# Side-chain and backbone recognition of glutaredoxin by a minibinder

The site on glutaredoxin posed a mixed chemical problem. It presented a strand edge with backbone groups available for hydrogen bonding, a patch of nonpolar side chains, and a rim of charged residues. An 88-residue minibinder had to accommodate all three within one fold. Every structure and effect on binding described here was computed rather than measured.

Target sequence: MNVKEQVDAKKVRLGVDEALEMASKASKVIVARGKKFVEHDMKKDRPSDEDLAKGIIGPSGNLRAPTLLVGKKMLVGFHEEAYTDVIVN

Starting binder sequence: DPADADYTEPQNIDVYVRKGGKPYLKFSFSFRNEGNAPIADEKQFNDDLEAAVKEILAAAGKPADSPAARKKAKRIILRELIKFLRNQ

Predicted structure:
């Protein structure tokens, strides 16, 4: 059964600048990397924009999908354990 | 904050937990979108998740306070939510 969505003009894919700005507002950015994930503490151990972009930007030059923000936690790419650790636990 | 120029109204995303290929339970989560990135208020997300967990446990005849059953229910809900997000 499909979700009955209204037309949503906000489904434009985010480019590098927009993705980095979104990450800069987060307190924690978790990036899926293969079967593992990397956690960036944006306040205590903030990576350079270049290093951050390497993780959050996909081959198309846009923010990787899926991406989800819950509060100030930004989850980039899919990793079931990372989602579980941030959201379930 | 509605006065914030970046603010967009939250939208409901319906998540269906299925049994035998048919929708079994429906839950709604409140997100606002910035491009392809859904954003949830943490308190609202946790409240929505808790409501969904309680309904799943009640439907399964499980105690509402069972840590193992609650964790399993949360994982089921998250898998369905992630399926929806990956199909955008």
């Amino acid at each position: 059964m499909n979700v009955k969505e209204q037309v949503d003009a906000k489904k434009v894919r985010l480019g590098v600048d927009e993705a980095l700005e979104m990450a800069s507002k987060a307190s924690k950015v978790i990036v899926a990397r293969g079967k593992k994930f990397v956690e960036h503490d944006m306040k205590k151990d903030r990576p350079s924009d270049e290093d951050l972009a390497k993780g959050i930007i996909g081959p198309s030059g846009n923010l990787r999908a899926p991406t989800l923000l819950v509060g100030k936690k930004m989850l980039v790419g899919f990793h079931e354990e990372a989602y579980t650790d941030v959201i379930v636990n | 904050d509605p006065a914030d120029a970046d603010y967009t109204e939250p939208q409901n995303i319906d998540v269906y937990v299925r049994k035998g290929g048919k929708p079994y339970l429906k839950f709604s989560f409140s997100f606002r979108n910035e491009g392809n990135a859904p954003i949830a208020d943490e308190k609202q997300f946790n409240d929505d998740l808790e409501a969904a967990v309680k309904e799943i446990l009640a439907a399964a005849g499980k105690p509402a306070d069972s840590p193992a059953a609650r964790k399993k229910a949360k994982r089921i809900i998250l898998r369905e939510l992630i399926k929806f997000l990956r199909n955008q």

In the starting model, binder residues 37 to 40 ran alongside a target strand, forming backbone hydrogen bonds with the target's Leu69 and Gly71. The preceding binder loop met the target at Val12 to Leu14, while the binder's second helix lay against target residues including Phe78, Tyr83 and Ile87. The designs formed a ranked series, each made from and compared with the best so far, termed the reference. All changes were in the binder.

## The strand edge and its surroundings

The first design combined Ala37Ser, Ala40Gly and Lys74Gly, and its interface was predicted to be far less stable. Ala37 had rested against the target's Met22 and Thr67, Ala40 had paired with the target backbone, and Lys74 had touched target Val88. The variant could not be placed reliably. Lost nonpolar surface and a more flexible strand were possible causes, but no single change could be blamed.

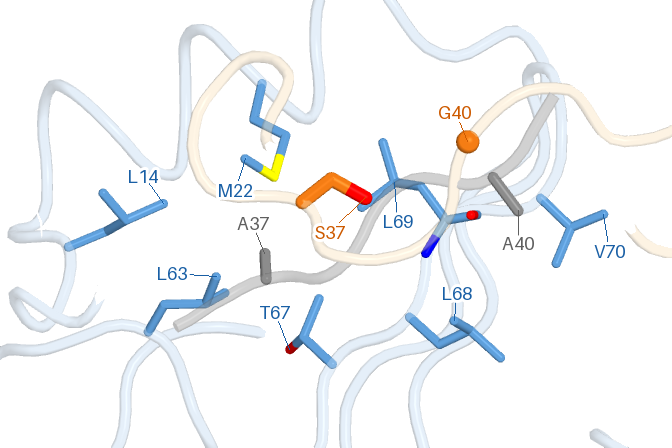
Ala37Ser and Ala40Gly, laid onto the earlier pose near target Met22, Thr67 and Leu69, with old side chains gray, new ones orange and target residues blue. Dashes in these pictures mark polar contacts in a single prediction; the text goes by what most predictions agree on, which may be fewer bonds.

Asn33Phe registered as a predicted improvement on the reference. The asparagine had only grazed target Lys10, whereas the phenylalanine lay against target Lys11. Lysine has a long hydrocarbon stem on which an aromatic ring can rest, and this may have outweighed the loss of contact between binder Leu85 and target Leu68. The design became the reference.

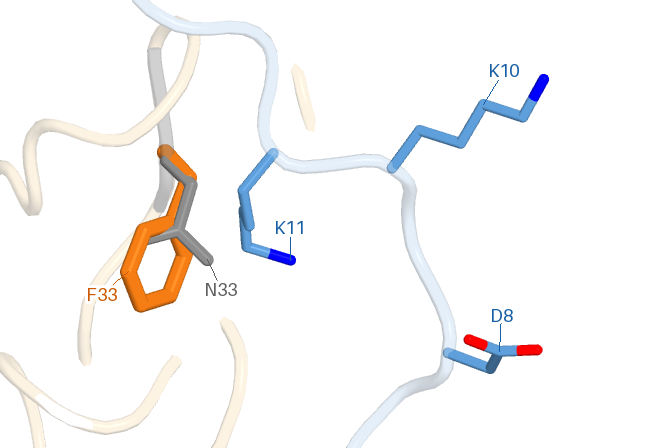
Asn33Phe beside target Asp8, Lys10 and Lys11.

In the Asn46Asp variant, modelled recognition of the target was essentially intact. This residue of the first helix had scarcely reached target Ile87, and the aspartate made no persistent contact, so the added charge probably lay outside the interface. The reference was retained.

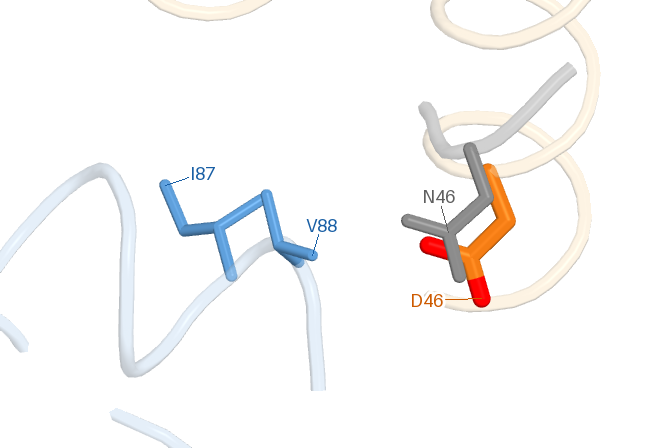
Asn46Asp with target Ile87 and Val88.

After Gly35Ala, predicted binding moved downward, and the change was dropped. The loop glycine had brushed the target's Lys11, Val12 and Leu14. Alanine pressed against the latter two, but the binder shifted and its Asn36 lost a backbone hydrogen bond to target Val12. The added methyl group may have prevented the close approach or backbone shape that glycine allowed.

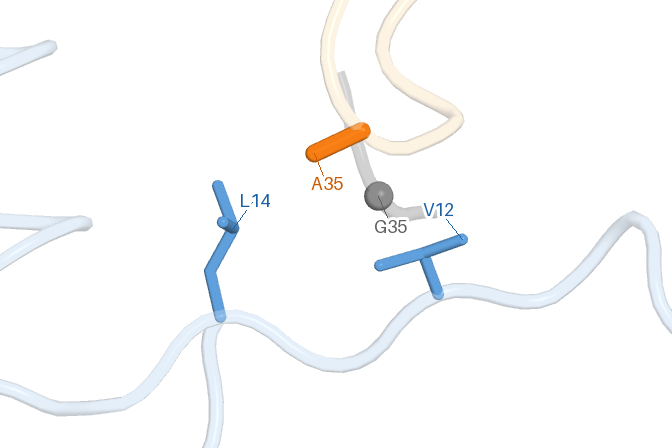
Gly35Ala beside target Val12 and Leu14.

Leu78Ser left the binder's predicted hold on the target far looser. In the reference, this leucine of the second helix lay against target Tyr83; with serine, no dependable arrangement of the complex emerged. A small hydroxyl-bearing side chain presumably could not replace leucine against an aromatic surface, and it may also have destabilized the helix. Leucine was kept.

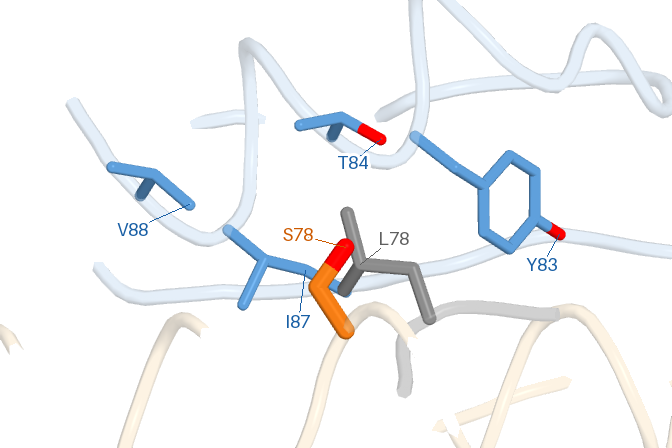
Leu78Ser with target Tyr83, Thr84, Ile87 and Val88.

With Ile13Leu and Ala37Glu together, the computed interface was far less stable, and neither change was kept. Ile13 had made no lasting target contact, whereas Ala37 had sat against target Met22. The variant had no reliable placement. The cost of burying a carboxylate beside methionine offered the likelier explanation, although the two changes were not separated.

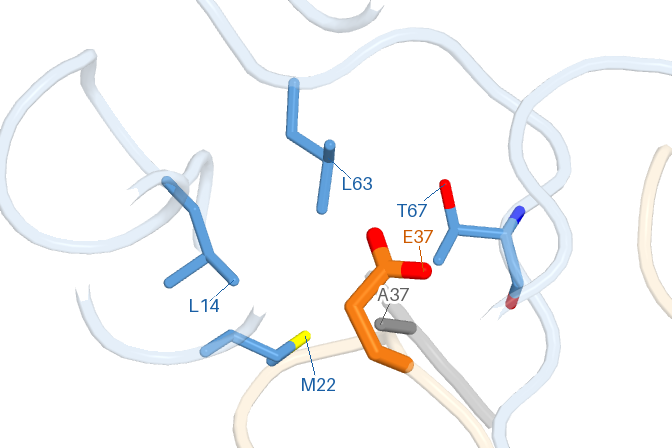
Ala37Glu among target Leu14, Met22, Leu63 and Thr67.

The pairing of Ile13Thr with Pro38Ala was a predicted improvement on the reference. Position 13 remained out of contact. Pro38 had touched target Leu68 and hydrogen-bonded to the backbone of target Leu69; alanine lost the former contact but extended the backbone pairing to target Thr67. Binder Asn36 also gained hydrogen bonds to the target backbone at Leu14 and Leu63. Proline lacks an amide hydrogen, so supplying one plausibly suited the strand edge, though this effect was not isolated. Both changes were carried forward.

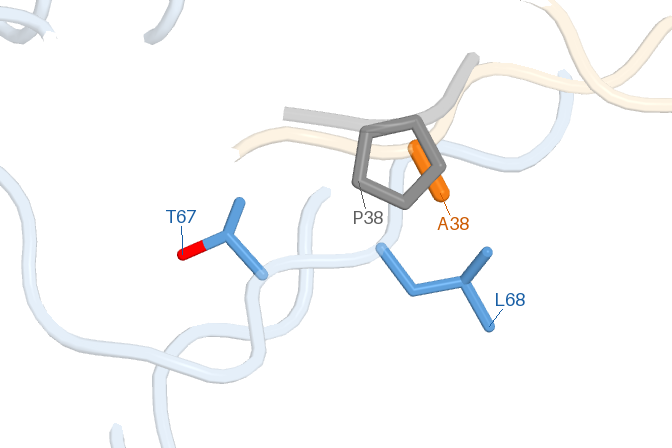
Pro38Ala alongside target Thr67 and Leu68.

## The nonpolar face

In the Ile82Leu variant, predicted recognition of the target was better. Isoleucine had contacted the target's Phe78 and Tyr83, whereas leucine reached its Pro66, Phe78 and Glu80. Binder Phe45 exchanged target Ile87 for Leu68, binder Leu78 and Lys83 gained target Thr84 and Phe78 respectively, and binder Lys74 left target Val88. Since the two isomers differ in branching rather than size, shape probably allowed the helix to settle more favorably. This became the reference.

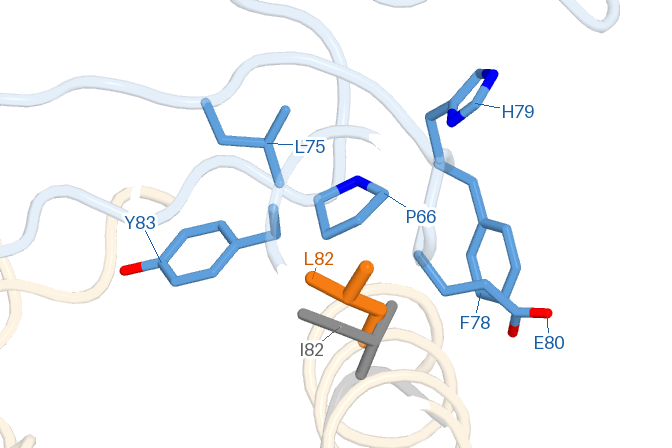
Ile82Leu among target Pro66, Leu75, Phe78, Glu80 and Tyr83.

Modelled binding fell after Ala40Leu, so alanine was retained. The backbone hydrogen bonds to target Leu69 and Gly71 survived, and the new side chain reached target Leu68 and Val70. However, binder Phe31 and Phe45 both lost target Leu68, and binder Leu78 lost target Thr84, although Lys74 regained target Val88. The leucine appeared to compete for surface that its neighbors already covered.

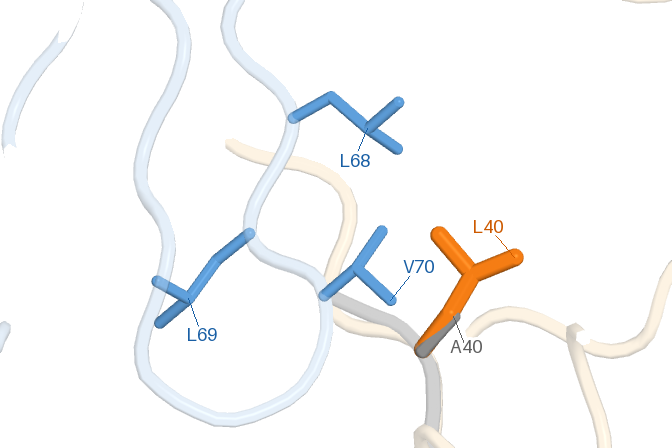
Ala40Leu beside target Leu68, Leu69 and Val70.

Ala37Leu with Ile39Leu left the expected hold on the target about as it was. Leu37 added target Leu14 to the existing contacts with Met22 and Thr67, and position 39 stayed against target Leu69. Binder Asn36 gained packing against target Leu63, while binder Glu34 lost target Met22. Position 37 thus seemed to accept nonpolar bulk without net benefit, and the reference stood.

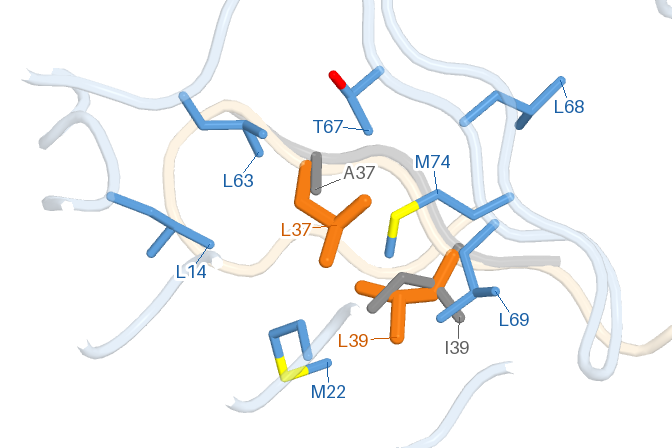
Ala37Leu and Ile39Leu with target Leu14, Met22, Thr67 and Leu69.

The interface after Phe31Asp was predicted to be far less stable. Phenylalanine had covered target Leu68, but the variant adopted a different orientation, in which aspartate only skimmed target Val7 and Ala9. A charged group is poorly solvated against leucine, which may explain why the original arrangement was lost. The change was discarded.

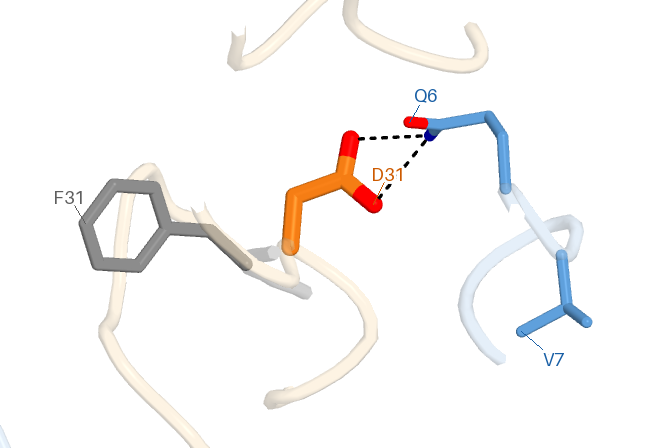
Phe31Asp near target Gln6 and Val7, with the old binder laid onto the new pose.

## The polar rim and the helical flank

In the design carrying Asn36Phe and Lys71Gln, computed recognition was largely intact. Asn36 had lain against target Arg13 and hydrogen-bonded to the target backbone at Leu14 and Leu63, whereas phenylalanine merely brushed target Thr67. Gln71 lacked the lysine's salt bridge to target Asp85 and hardly reached target Thr84, and binder Phe45 lost target Leu68. These losses did not explain the neutral outcome, although exposed polar interactions often contribute little because water competes for them. Neither change was adopted.

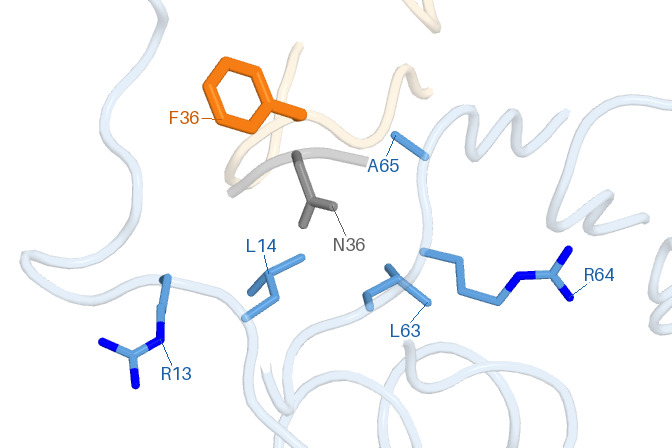
Asn36Phe near target Arg13, Leu14 and Leu63.

After Asn36Asp, Glu42Asp and Lys83Ala, predicted binding moved neither clearly up nor down. Asp36 traded the asparagine's hydrogen bonds for a salt bridge to target Arg13. The shorter residues at 42 and 83 largely withdrew from target Val70 and Phe78, respectively. The new charge pair may have offset these losses, or each effect may have been small. The reference was unchanged.

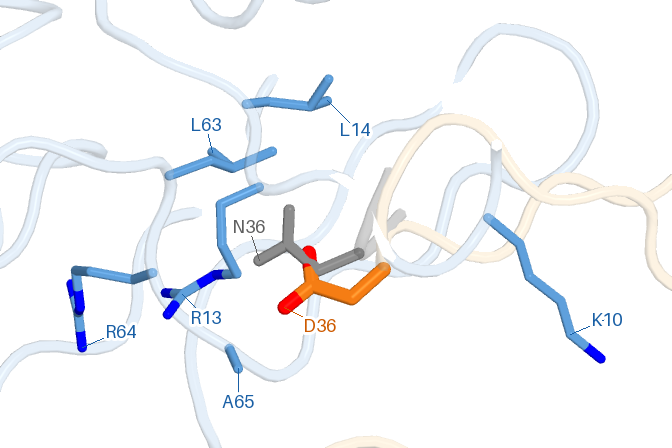
Asn36Asp with target Lys10, Arg13, Leu14 and Leu63.

Glu34Met with Leu82Trp loosened the binder's modelled hold, and the design was set aside. Met34 kept target Met22 and added Leu14, while Trp82 kept target Pro66 and Phe78 but lost Glu80. Binder Arg79, Lys83 and Arg86 lost their packing against target Glu80, Phe78 and Pro66, respectively, although contacts with target Ile87 and Val88 returned. Losses clustered around position 82 suggested that the indole was too bulky, but tryptophan was not tested alone.

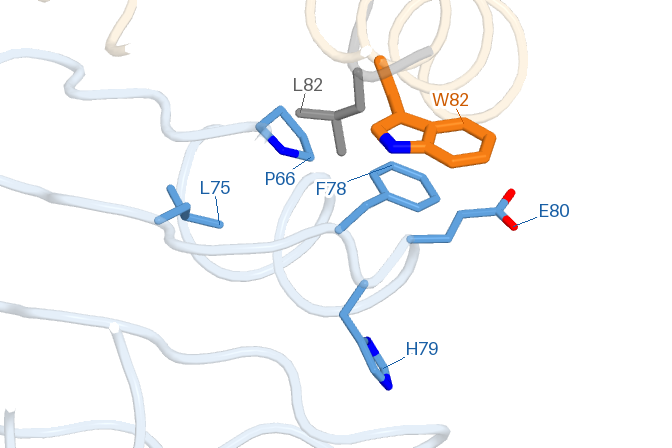
Leu82Trp among target Pro66, Leu75, Phe78 and Glu80.

With Asn87Ser, the interface was predicted to be about as stable as before. Neither side chain engaged the target steadily from the end of the second helix, consistent with a position indifferent to this polar exchange. Asparagine remained in the reference.

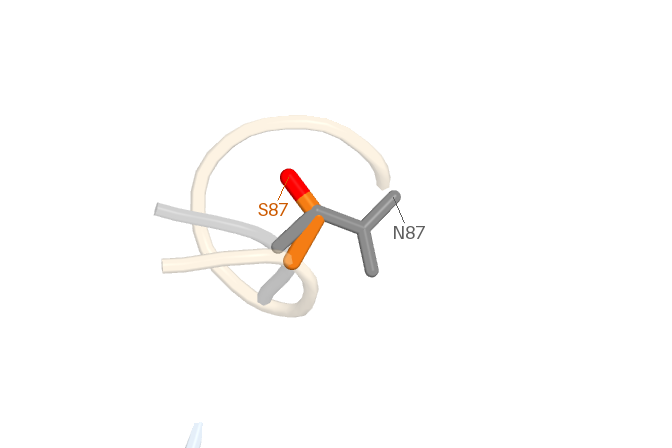
Asn87Ser, with no target residue close enough to be drawn.

Ala37Thr amounted to no appreciable predicted change from the reference and was not kept. Threonine preserved the contacts with target Met22 and Thr67. Binder Asn36 lost target Arg13 and its hydrogen bonds to target Leu14 and Leu63, while binder Phe45 gained target Ile87. An uncharged polar group therefore appeared tolerable at 37, and those Asn36 contacts again seemed dispensable.

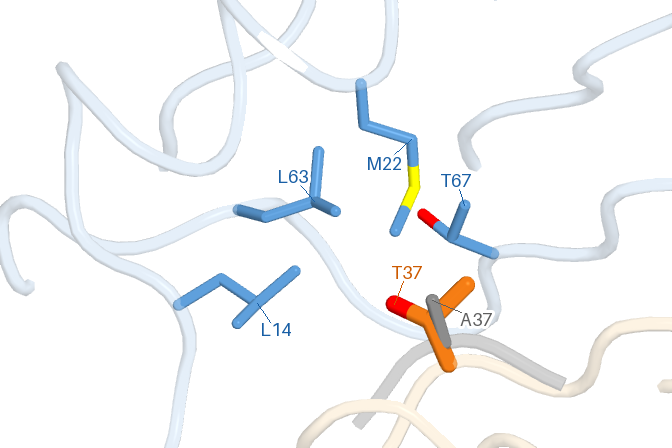
Ala37Thr among target Leu14, Met22, Leu63 and Thr67.

In the variant with Glu34Ile and Arg75Val, expected recognition of the target was preserved. Ile34 reached target Leu14 as well as Met22. Arg75 had formed salt bridges with target Glu80 and Glu81, whereas valine simply rested against those residues and target Thr84. Binder Leu49 also lost target Val88. Added packing may have balanced the missing charge pairs, and the reference stood.

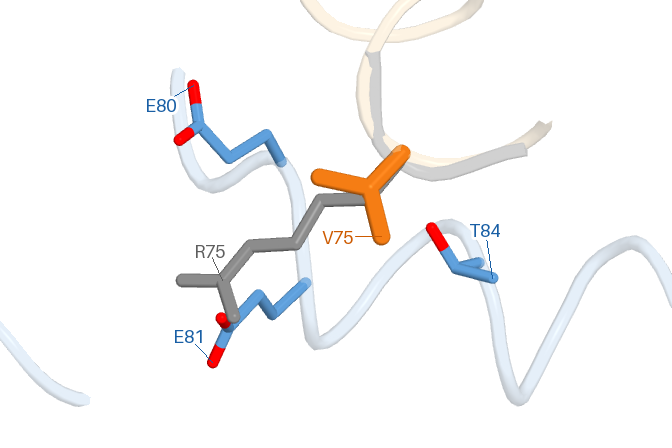
Arg75Val facing target Glu80, Glu81 and Thr84.

Computed binding stayed roughly level after Arg86Met, which was not carried forward. Both side chains lay against target Pro66 and Phe78, suggesting that this position contributed through its long, flexible chain more than through positive charge.

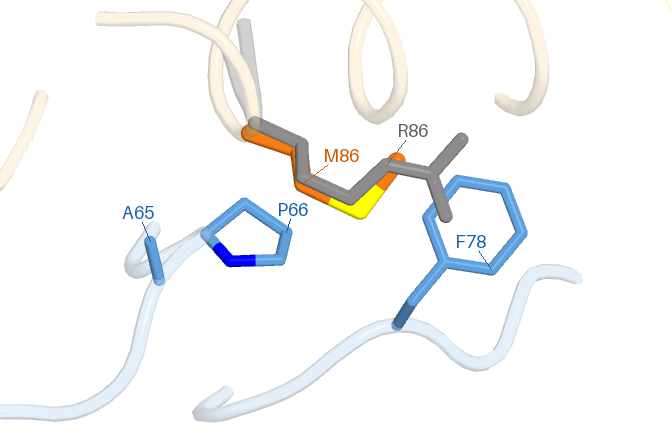
Arg86Met beside target Ala65, Pro66 and Phe78.

Asp1Ser, Thr13Ile and Gln44Ser together left the predicted hold on the target tighter, and all three were kept. None of these positions had a persistent target contact before or afterward. Elsewhere, binder Lys74 gained target Thr84 and binder Phe45 lost target Leu68. The contacts did not account for the gain; an indirect effect through the binder's fold was possible, but could not be assigned to any one change.

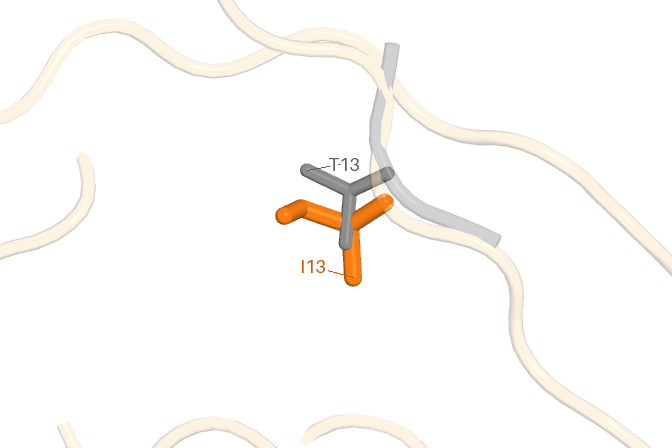
Thr13Ile, with no target residue near enough to be shown.

## The interface as a whole

That last design was the best of the series and was predicted to bind far better than the start. It differed from the start by Asp1Ser, Asn33Phe, Pro38Ala, Gln44Ser and Ile82Leu, position 13 having returned to isoleucine.

Final binder sequence: SPADADYTEPQNIDVYVRKGGKPYLKFSFSFRFEGNAAIADEKSFNDDLEAAVKEILAAAGKPADSPAARKKAKRIILRELLKFLRNQ

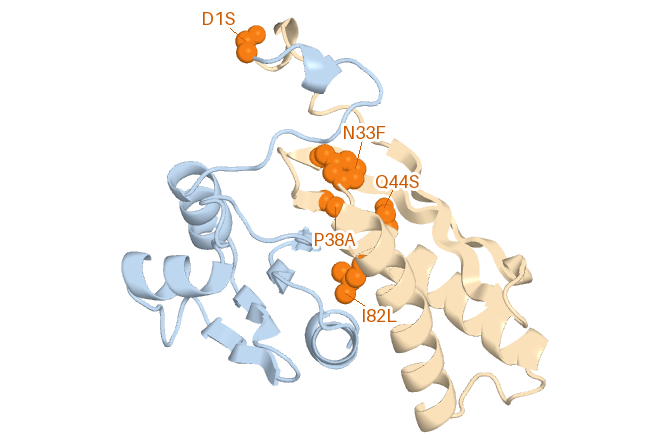
The whole final complex, with the target pale blue, the binder pale orange and side chains that differ from the start as orange spheres.

The predictions favored a binder that paired its backbone with the target's Thr67, Leu69 and Gly71 and covered the adjoining nonpolar surface. Along the binder strand, this meant a residue with a free amide hydrogen at 38, alanine rather than leucine at 40, and an uncharged residue at 37, preceded by glycine at 35. The clearest side-chain preferences were for Phe31 over target Leu68, Phe33 against target Lys11, Leu78 against target Tyr83, and Leu82 beside target Pro66 and Phe78. Polar and charged residues at binder positions 36, 71, 75 and 86 appeared more replaceable, though most were changed only in combination.

The predictions disfavored a carboxylate at 31 and probably at 37, a small polar residue at 78, and extra bulk at 35, 40 and probably 82. They favored side chains that fitted beside their neighbors over larger ones that gained contacts by displacing them.